# Fitting a helical minibinder to GrpE

The target is protein GrpE from Candidatus Woykebacteria: MALRVSKNKEKIQGLEHQLKRALADYANLQKRIESERERIVTLGEATVITKLLPVFDTLESLKKLANEESCLNILKGLELSLEQFKKILKEEGVEEIETAGHFDPQVHEAVEIVEGQVDNKIVELVEKGFRIGERILRPARVKVTKKQMEPLHTPN

The starting binder, 90 residues long, is: SVEEVERRFARKFEEAAKKALEEMRERGFSPEKVDEWERKIEELAKSGLLEAVLAALAVLIMGGAYAKGIPPEEAERILDEAFELIERSR

In silico complex, binder last:
């Protein structure tokens, strides 16, 4: 009687351990399925949006040219087109990479270094960067500062 | 799929273009020209994403330029030429 009860108690404890392990495995599988689903959706959107970014850049270049040439009627049209383009991107979860502050090599690309009062401060945005969720579609291209340049050691 | 995402974006640009065309009609553009451009946008959006984007941008740009005083006959001519170029590029 006592030996049979002890054996059943050990069997129940074994089953409880197996159940807890199965529940943990199920929870981990659910996490992986959700992450993979998000990755697949993001990849498809990233592909499409990356094809559109050259058009966006062209519109910004045309806006800059229209402003420099004082073509005010065309400038207004370009402004409206860029606003609609930005609205569509925002509705799809695309965000512009922030460039106010310090250089971050994970999201920025330094294309020029200029003399400044502090190291690695962003002073100019050259080309807008974009991300969707955690995926960087392209880095923001920026000019950054360097505090201590050596003017007397200029090469040549 | 990439194709489904492309169709979704093409519809968004098509809708933006149609809204801009309706504003142009309200401002006194020829109703016949607006109807013609709307049909062309619908066809171009079925052709692909870039065709839809280019057509929508042409409409948005010329609608804005008209609001700033470009003559309406010049805006119509430029739009007709833009649509022809986009159609040939398919």
């Amino acid at each position: 009687m006592a030996l049979r009860v002890s054996k059943n108690k050990e069997k129940i404890q074994g089953l409880e351990h197996q159940l807890k392990r199965a529940l943990a495995d199920y929870a981990n599988l659910q996490k992986r399925i959700e992450s993979e689903r998000e990755r697949i959706v993001t990849l498809g959107e990233a592909t499409v949006i990356t094809k559109l970014l050259p058009v966006f850049d062209t519109l910004e270049s045309l806006k800059k040219l229209a402003n420099e040439e004082s073509c005010l009627n065309i400038l207004k049209g370009l402004e409206l087109s860029l606003e609609q383009f930005k609205k569509i991107l925002k509705e799809e979860g695309v965000e512009e990479i922030e460039t106010a502050g310090h250089f971050d090599p994970q999201v920025h690309e330094a294309v020029e270094i200029v003399e400044g009062q502090v190291d690695n401060k962003i002073v100019e945005l050259v080309e807008k960067g974009f991300r969707i969720g955690e995926r960087i579609l392209r880095p923001a291209r920026v000019k950054v500062t360097k505090k201590q340049m050596e003017p007397l050691h200029t090469p040549n | 799929s990439v194709e489904e995402v492309e169709r979704r974006f093409a519809r968004k640009f098509e809708e933006a273009a149609k809204k801009a065309l309706e504003e142009m009609r309200e401002r006194g553009f020829s109703p016949e020209k607006v109807d013609e451009w709307e049909r062309k946008i619908e066809e171009l959006a079925k052709s692909g994403l870039l065709e839809a984007v280019l057509a929508a941008l042409a409409v948005l740009i010329m609608g804005g330029a008209y609001a700033k005083g470009i003559p309406p006959e010049e805006a119509e001519r430029i739009l007709d030429e833009a649509f022809e170029l986009i159609e040939r590029s398919r």

The site on GrpE is helical. It combines hydrophobic residues (Val48, Ile49, Leu52, Val55, Leu59, Ile74, Leu78, Phe85, Ile88) with charged ones (Glu45, Lys51, Lys76, Glu91, Glu92), and the binder meets it with helices 1 and 3.

All structures and binding effects here are a prediction model's best guesses, not measurements. Each trial mutates the reference, meaning the best binder so far, and is compared with it.

## Helix 1

Trial 1: what does E6Q/F13V do? Binder Glu6 lies against the target's Val48 and forms a salt bridge with its Lys51, while binder Phe13 rests on the target's Phe85 and Ile88.

Prediction: The pair strongly destabilizes the complex, and the model cannot place the binder reliably. Glutamine gives up a charge and valine a large aromatic surface, so either could be responsible.

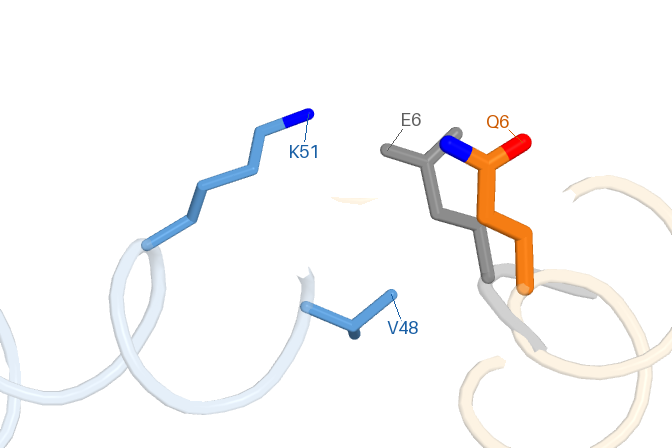
E6Q near target Val48 and Lys51, overlaid on the reference pose, with the old side chain gray, the new one orange and target residues blue. Each close-up shows one of several predicted models, with close polar atoms joined by dashes; the discussion ignores those that don't recur across predictions.

Trial 2: how does V5I/R8L/K12F fare? Binder Val5 touches the target's Glu45 and Val48, and binder Arg8 pairs with target Glu45 and Glu92. Binder Lys12 leans on target Ile88 and Glu92, forming salt bridges to Glu91 and Glu92.

Prediction: It underperforms badly in silico, with no dependable binding mode. Putting two hydrophobic residues in place of positive charges beside an acidic patch is a plausible cause, though no single mutation can be blamed.

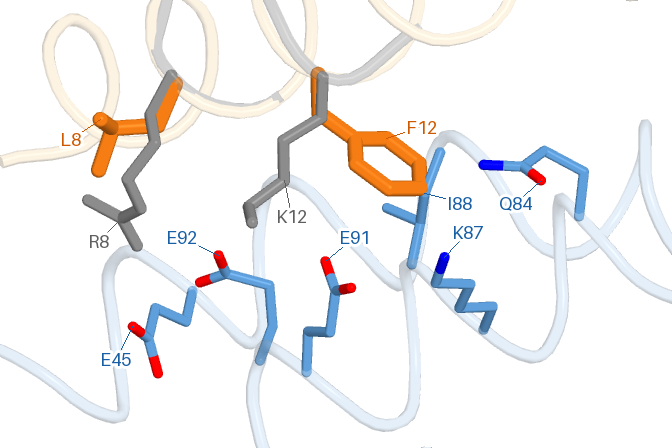
K12F and R8L overlaid on the reference pose, near target Glu45, Ile88, Glu91 and Glu92.

Trial 3: what about F13E, replacing the binder ring that sits on the target's Phe85 and Ile88?

Prediction: This mutation alone is severely damaging, leaving the binder's position uncertain. A carboxylate probably pays heavily for shedding water against hydrophobic side chains. Losing the ring may also explain trial 1.

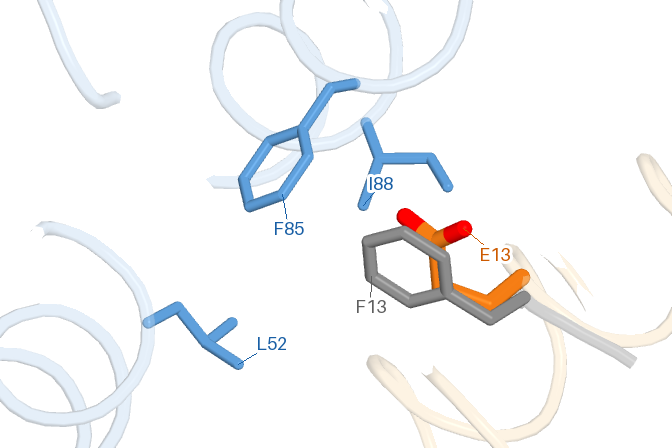
F13E overlaid on the reference pose, near target Leu52, Phe85 and Ile88.

## Helices 1 and 3

Trial 4: what follows from A16Q/A65T? Binder Ala16, on helix 1, touches the target's Gln84, and binder Ala65, on helix 3, meets its Asn73 and Ile74.

Prediction: Predicted binding is sharply reduced, and no trustworthy pose emerges. Both replacements are larger and more polar, so one or both sites may have little room to spare.

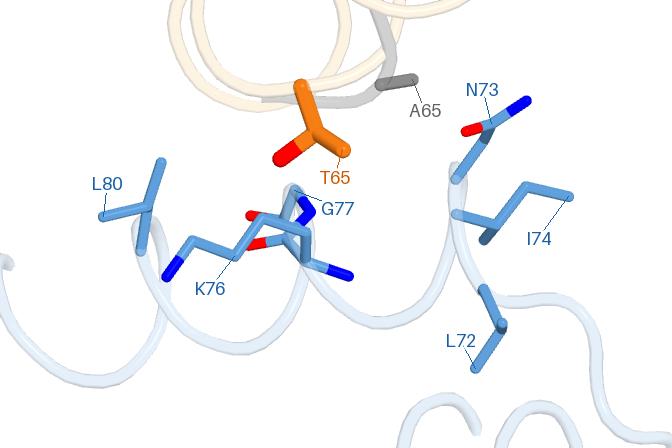
A65T with target Asn73, Ile74, Lys76 and Gly77.

Trial 5: how does helix 3 respond to L50A/L60M/G64R? Binder Leu50 grazes the target's Val55, and binder Leu60 lies on target Ser81 and Gln84. Binder Gly64 only brushes target Asn73, Lys76, Gly77 and Leu80.

Prediction: The combination is highly damaging, and the model settles on no clear complex. Arginine is a suspect, since it brings bulk and positive charge close to the target's Lys76, but the other mutations may contribute.

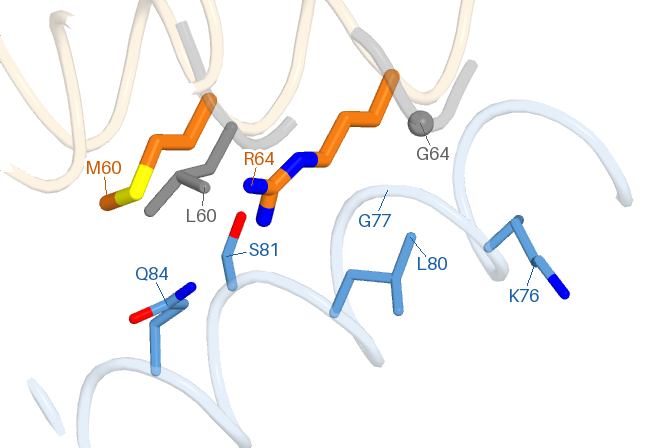
G64R and L60M with target Lys76, Gly77, Leu80, Ser81 and Gln84.

Trial 6: what happens with V2P/E6P at the start of helix 1? Binder Val2 touches the target's Thr47, and binder Glu6 engages its Val48 and Lys51.

Prediction: The variant falls far below the reference in silico and has no reliable placement. Proline lacks the backbone NH that helices use for hydrogen bonding, so it may distort the helix, especially at position 6, where it also removes the salt bridge.

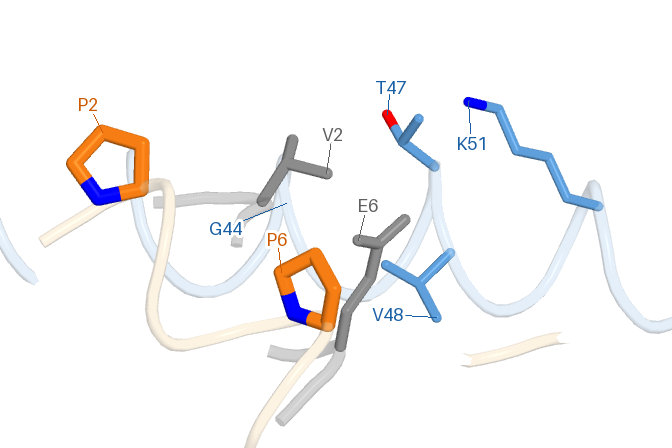
E6P and V2P with target Gly44, Thr47, Val48 and Lys51.

## Helix 2 and the two contact helices

Trial 7: what is the effect of I41L/K68H? Binder Ile41, on helix 2, has no lasting contact with GrpE. Binder Lys68, on helix 3, lies against the target's Asn73 and Lys76.

Prediction: The pair outperforms the reference in silico and becomes the new reference. His68 keeps the same partners, and Leu41 stays off the target. Binder Val53 now reaches target Leu52 and binder Leu57 reaches target Phe85, while binder Ala16 loses target Gln84. Mostly neutral histidine may ease repulsion from the target's Lys76, or leucine may adjust the binder's own packing; the trial cannot separate them.

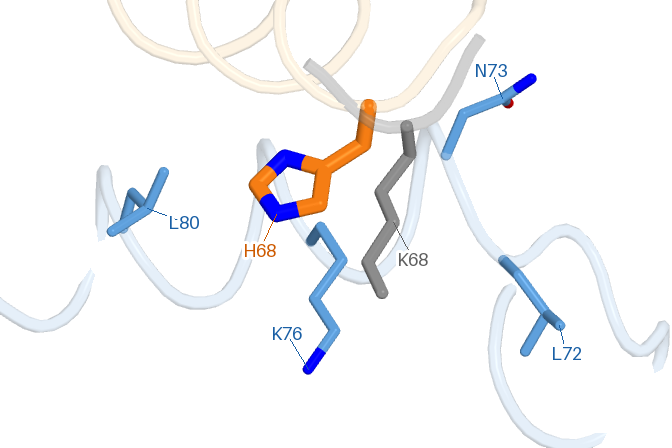
K68H with target Leu72, Asn73, Lys76 and Leu80.

Trial 8: how does R8Q/L60F compare? Binder Arg8 forms salt bridges with the target's Glu45 and Glu92, and binder Leu60 covers its Ser81 and Gln84.

Prediction: Predicted binding is reduced. Gln8 makes no consistent contact, while Phe60 keeps leucine's partners. Binder Phe9 and Val53 lose target Leu52, and binder Leu57 loses target Phe85. The bigger ring may shift the binder on the hydrophobic surface, though the lost charge could matter too.

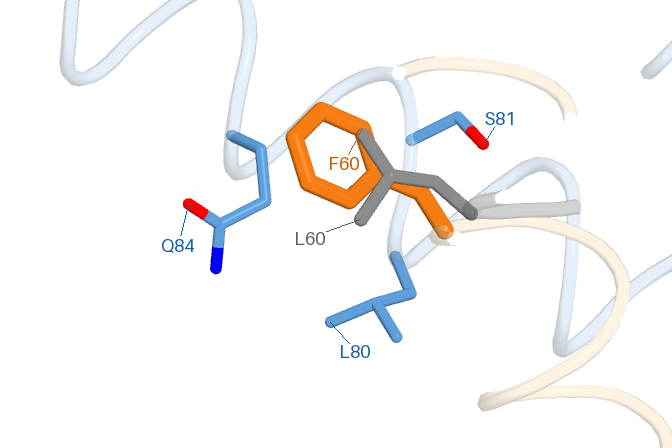
L60F with target Leu80, Ser81 and Gln84.

Trial 9: and R8L/L60I, changing the same two binder residues, which face the target's Glu45/Glu92 and Ser81/Gln84 respectively?

Prediction: This pair greatly destabilizes the complex. Leu8 merely skims target Glu92, and Ile60 adds target Leu80 to its partners. Binder Phe9 and Val53 again lose target Leu52, and the backbone hydrogen bond between binder Ile61 and target Ser81 disappears. Isoleucine branches close to the backbone and may disturb how helix 3 sits, but its effect is not isolated.

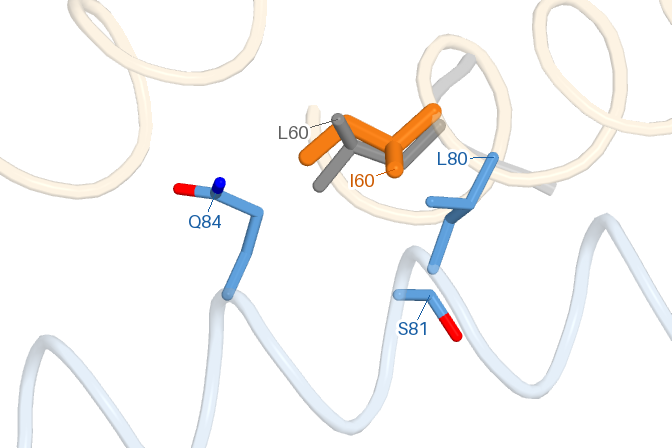
L60I with target Leu80, Ser81 and Gln84.

Trial 10: what does L44H do at a helix 2 position that has no regular contact with the target?

Prediction: It underperforms in silico. His44 also stays clear of GrpE; binder Ala16 regains target Gln84, and binder His68 loses target Asn73. These shifts explain little, and a polar ring may simply suit the binder's fold less well than leucine.

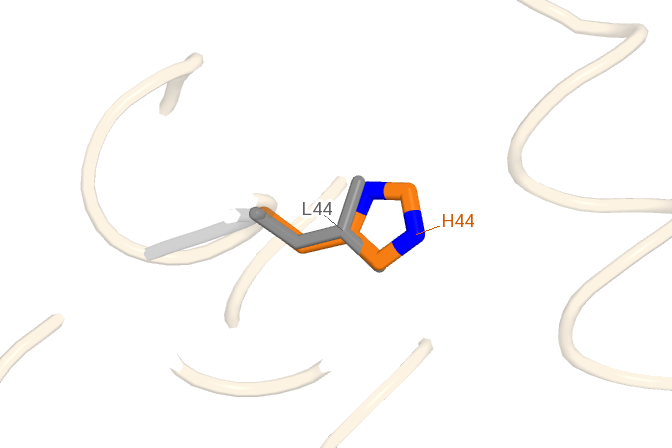
L44H, with no target residue close enough to draw.

Trial 11: what comes of F9N/H68W? Binder Phe9, on helix 1, nestles among the target's Val48, Ile49, Leu52, Ile88 and Glu92. Binder His68 touches target Asn73 and Lys76.

Prediction: The pair is very damaging, with no convincing docked arrangement. Small, polar asparagine probably cannot fill the hydrophobic space that phenylalanine occupies, and tryptophan may add crowding.

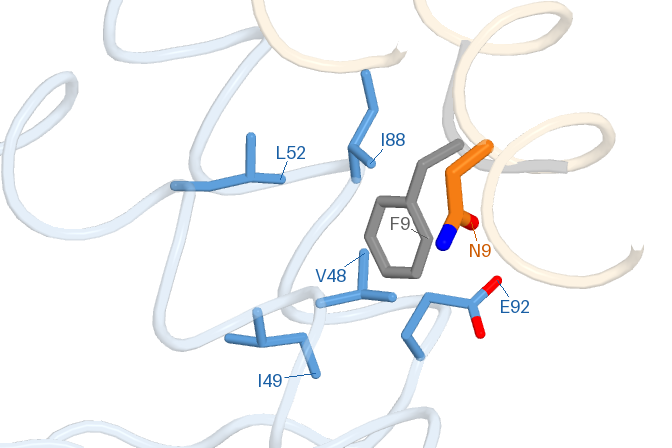
F9N overlaid on the reference pose, near target Val48, Ile49, Leu52, Ile88 and Glu92.

Trial 12: what about G64L, where the binder's glycine lightly touches the target's Asn73, Gly77 and Leu80?

Prediction: Predicted binding drops steeply, and the pose becomes uncertain. With arginine in trial 5 and now uncharged leucine, size looks like the shared problem. Glycine probably lets helix 3 come close to the target's Gly77, so a residue with few contacts can still matter.

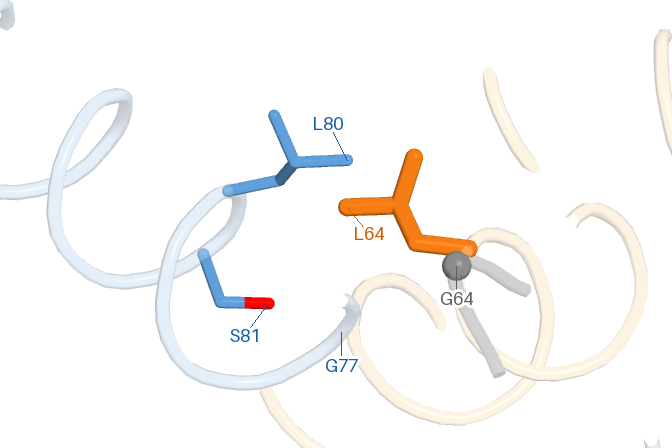
G64L with target Gly77, Leu80 and Ser81.

Trial 13: how does L50F fare, given that binder Leu50 just brushes the target's Leu52 and Val55?

Prediction: It is tolerated, with essentially no change, and the reference stays. Phe50 settles against target Lys51 and Val55, while binder His68 loses target Asn73. There seems to be room for a ring here, but no net benefit.

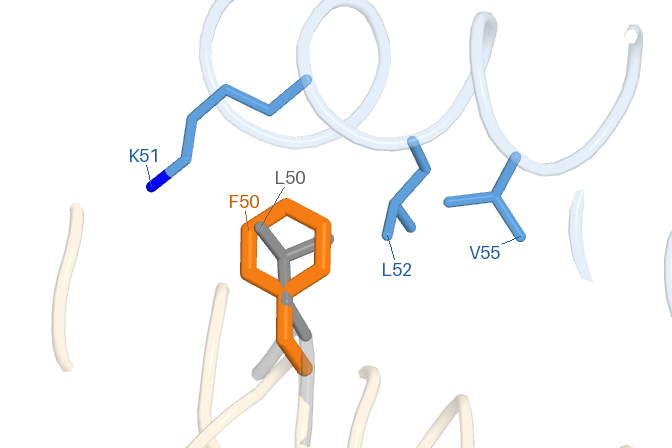
L50F with target Lys51, Leu52 and Val55.

## Helix 4, the loop before it and the main interface

Trial 14: what does L85E do? Binder Leu85, on helix 4, makes no sustained contact with GrpE.

Prediction: The mutation is advantageous and joins the reference. Binder Glu85 does not engage the target either, so contacts do not explain the gain. Glutamate might suit the binder's own surface better.

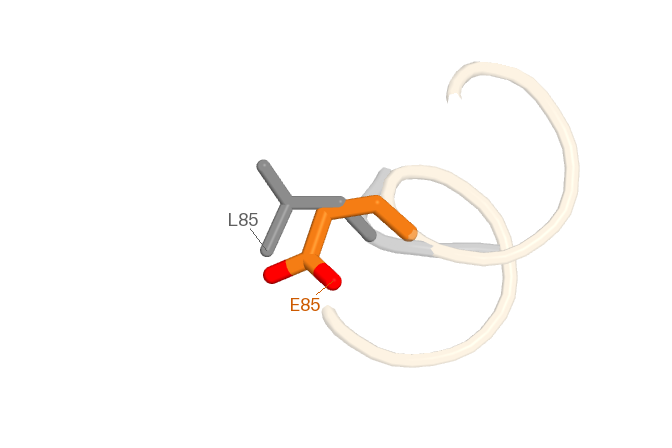
L85E, with no target residue near enough to show.

Trial 15: what is the effect of R8V/I70L? Binder Arg8 pairs with the target's Glu45 and Glu92, and binder Ile70, in the loop, grazes its Asn73 and Ile74.

Prediction: Predicted binding is about unchanged, and neither mutation is kept. Val8 has no steady partner, while Leu70 sits more fully against target Asn73 and Ile74. Either the Arg8 salt bridges matter little or the loop compensates. This casts more suspicion on position 60 in trials 8 and 9.

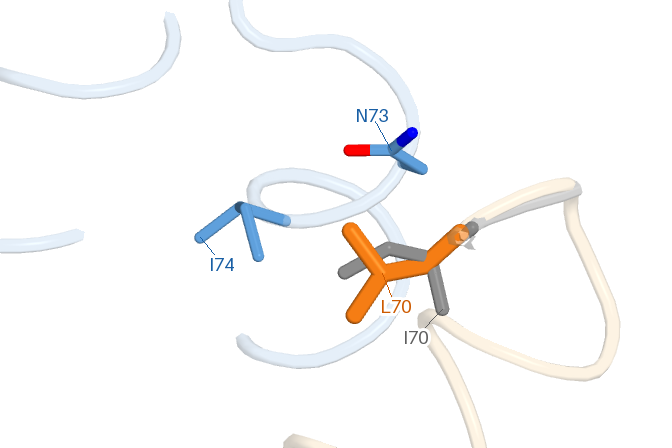
I70L with target Asn73 and Ile74.

Trial 16: what about R77K, at a helix 4 position with no consistent target contact?

Prediction: The swap is neutral in silico and is not adopted. Binder Lys77 keeps the positive charge and also stays off the target, which probably leaves little to change.

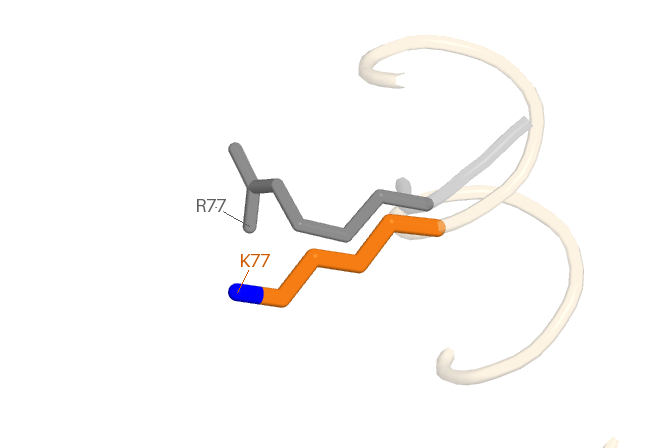
R77K, with no target residue within drawing range.

Trial 17: how does R8E/L49F/L50K compare? Binder Arg8 faces the target's Glu45 and Glu92. On helix 3, binder Leu49 rests on target Leu52, and binder Leu50 skims target Val55.

Prediction: The complex is heavily destabilized, and the binder finds no well-defined position. Glu8 would face like charges, Phe49 might crowd target Leu52, and Lys50 would sit near target Lys51 and Val55. Any of these could contribute.

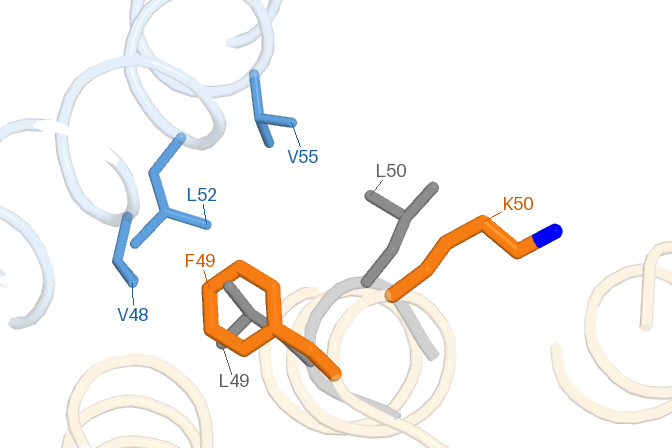
L49F and L50K overlaid on the reference pose, near target Val48, Leu52 and Val55.

Trial 18: what follows from E14V/I70F/R77K? Binder Glu14, on helix 1, and binder Arg77 have no lasting target contacts, while binder Ile70 lightly touches the target's Asn73 and Ile74.

Prediction: Predicted binding is improved, and all three mutations are kept. Phe70 lies against target Asn73 and Ile74, while binder Val14 and Lys77 stay off the interface. Binder Leu49 gains target Val48, and binder Leu54 gains target Val55. R77K alone was neutral, pointing toward the ring's broader surface or an indirect effect of Val14, though neither is isolated.

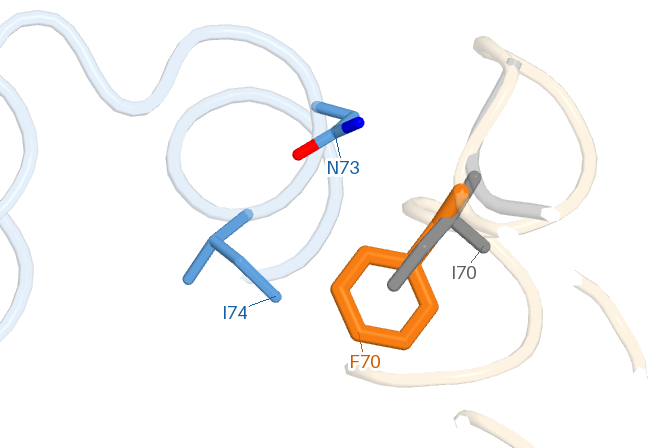
I70F with target Asn73 and Ile74.

## The whole interface

The best design carries E14V/I41L/K68H/I70F/R77K/L85E. It far outperforms the starting binder in silico, and its interface is predicted with confidence.

Its sequence is: SVEEVERRFARKFVEAAKKALEEMRERGFSPEKVDEWERKLEELAKSGLLEAVLAALAVLIMGGAYAHGFPPEEAEKILDEAFEEIERSR

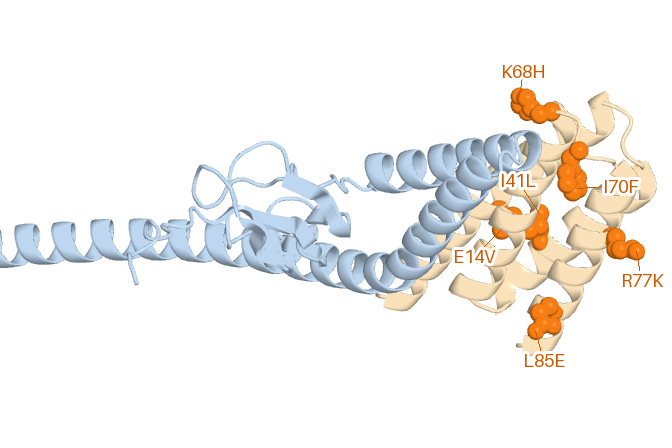
The final complex, with the target pale blue, the binder pale orange and side chains that differ from the start as orange spheres.

The predictions favor a binder that covers GrpE's hydrophobic surface. On helix 1, that means large nonpolar side chains: Phe13 against the target's Phe85 and Ile88, and probably Phe9 against its Val48, Ile49 and Ile88. On helix 3, binder Leu49, Val53, Leu54, Leu57 and Ile61 continue the cover across target Leu52, Val55, Leu59 and Leu78.

Where helix 3 passes the target's Gly77 and Ser81, the model prefers glycine at binder position 64 and, less certainly, leucine at 60 and alanine at 65. Binder His68 and Phe70 accompany predicted gains near target Asn73, though neither was tested alone.

At the edges, the best design keeps complementary charges: binder Glu6 for target Lys51, and binder Lys12 and Arg8 for the acidic patch around target Glu92, with Arg8 apparently replaceable. Away from the target, the predictions favor Leu44 and Glu85 in the binder.

They argue against charge at binder position 13, bulk at 64 and histidine at 44. On evidence from combined mutations only, they also discourage a small polar residue at 9 and prolines early in helix 1.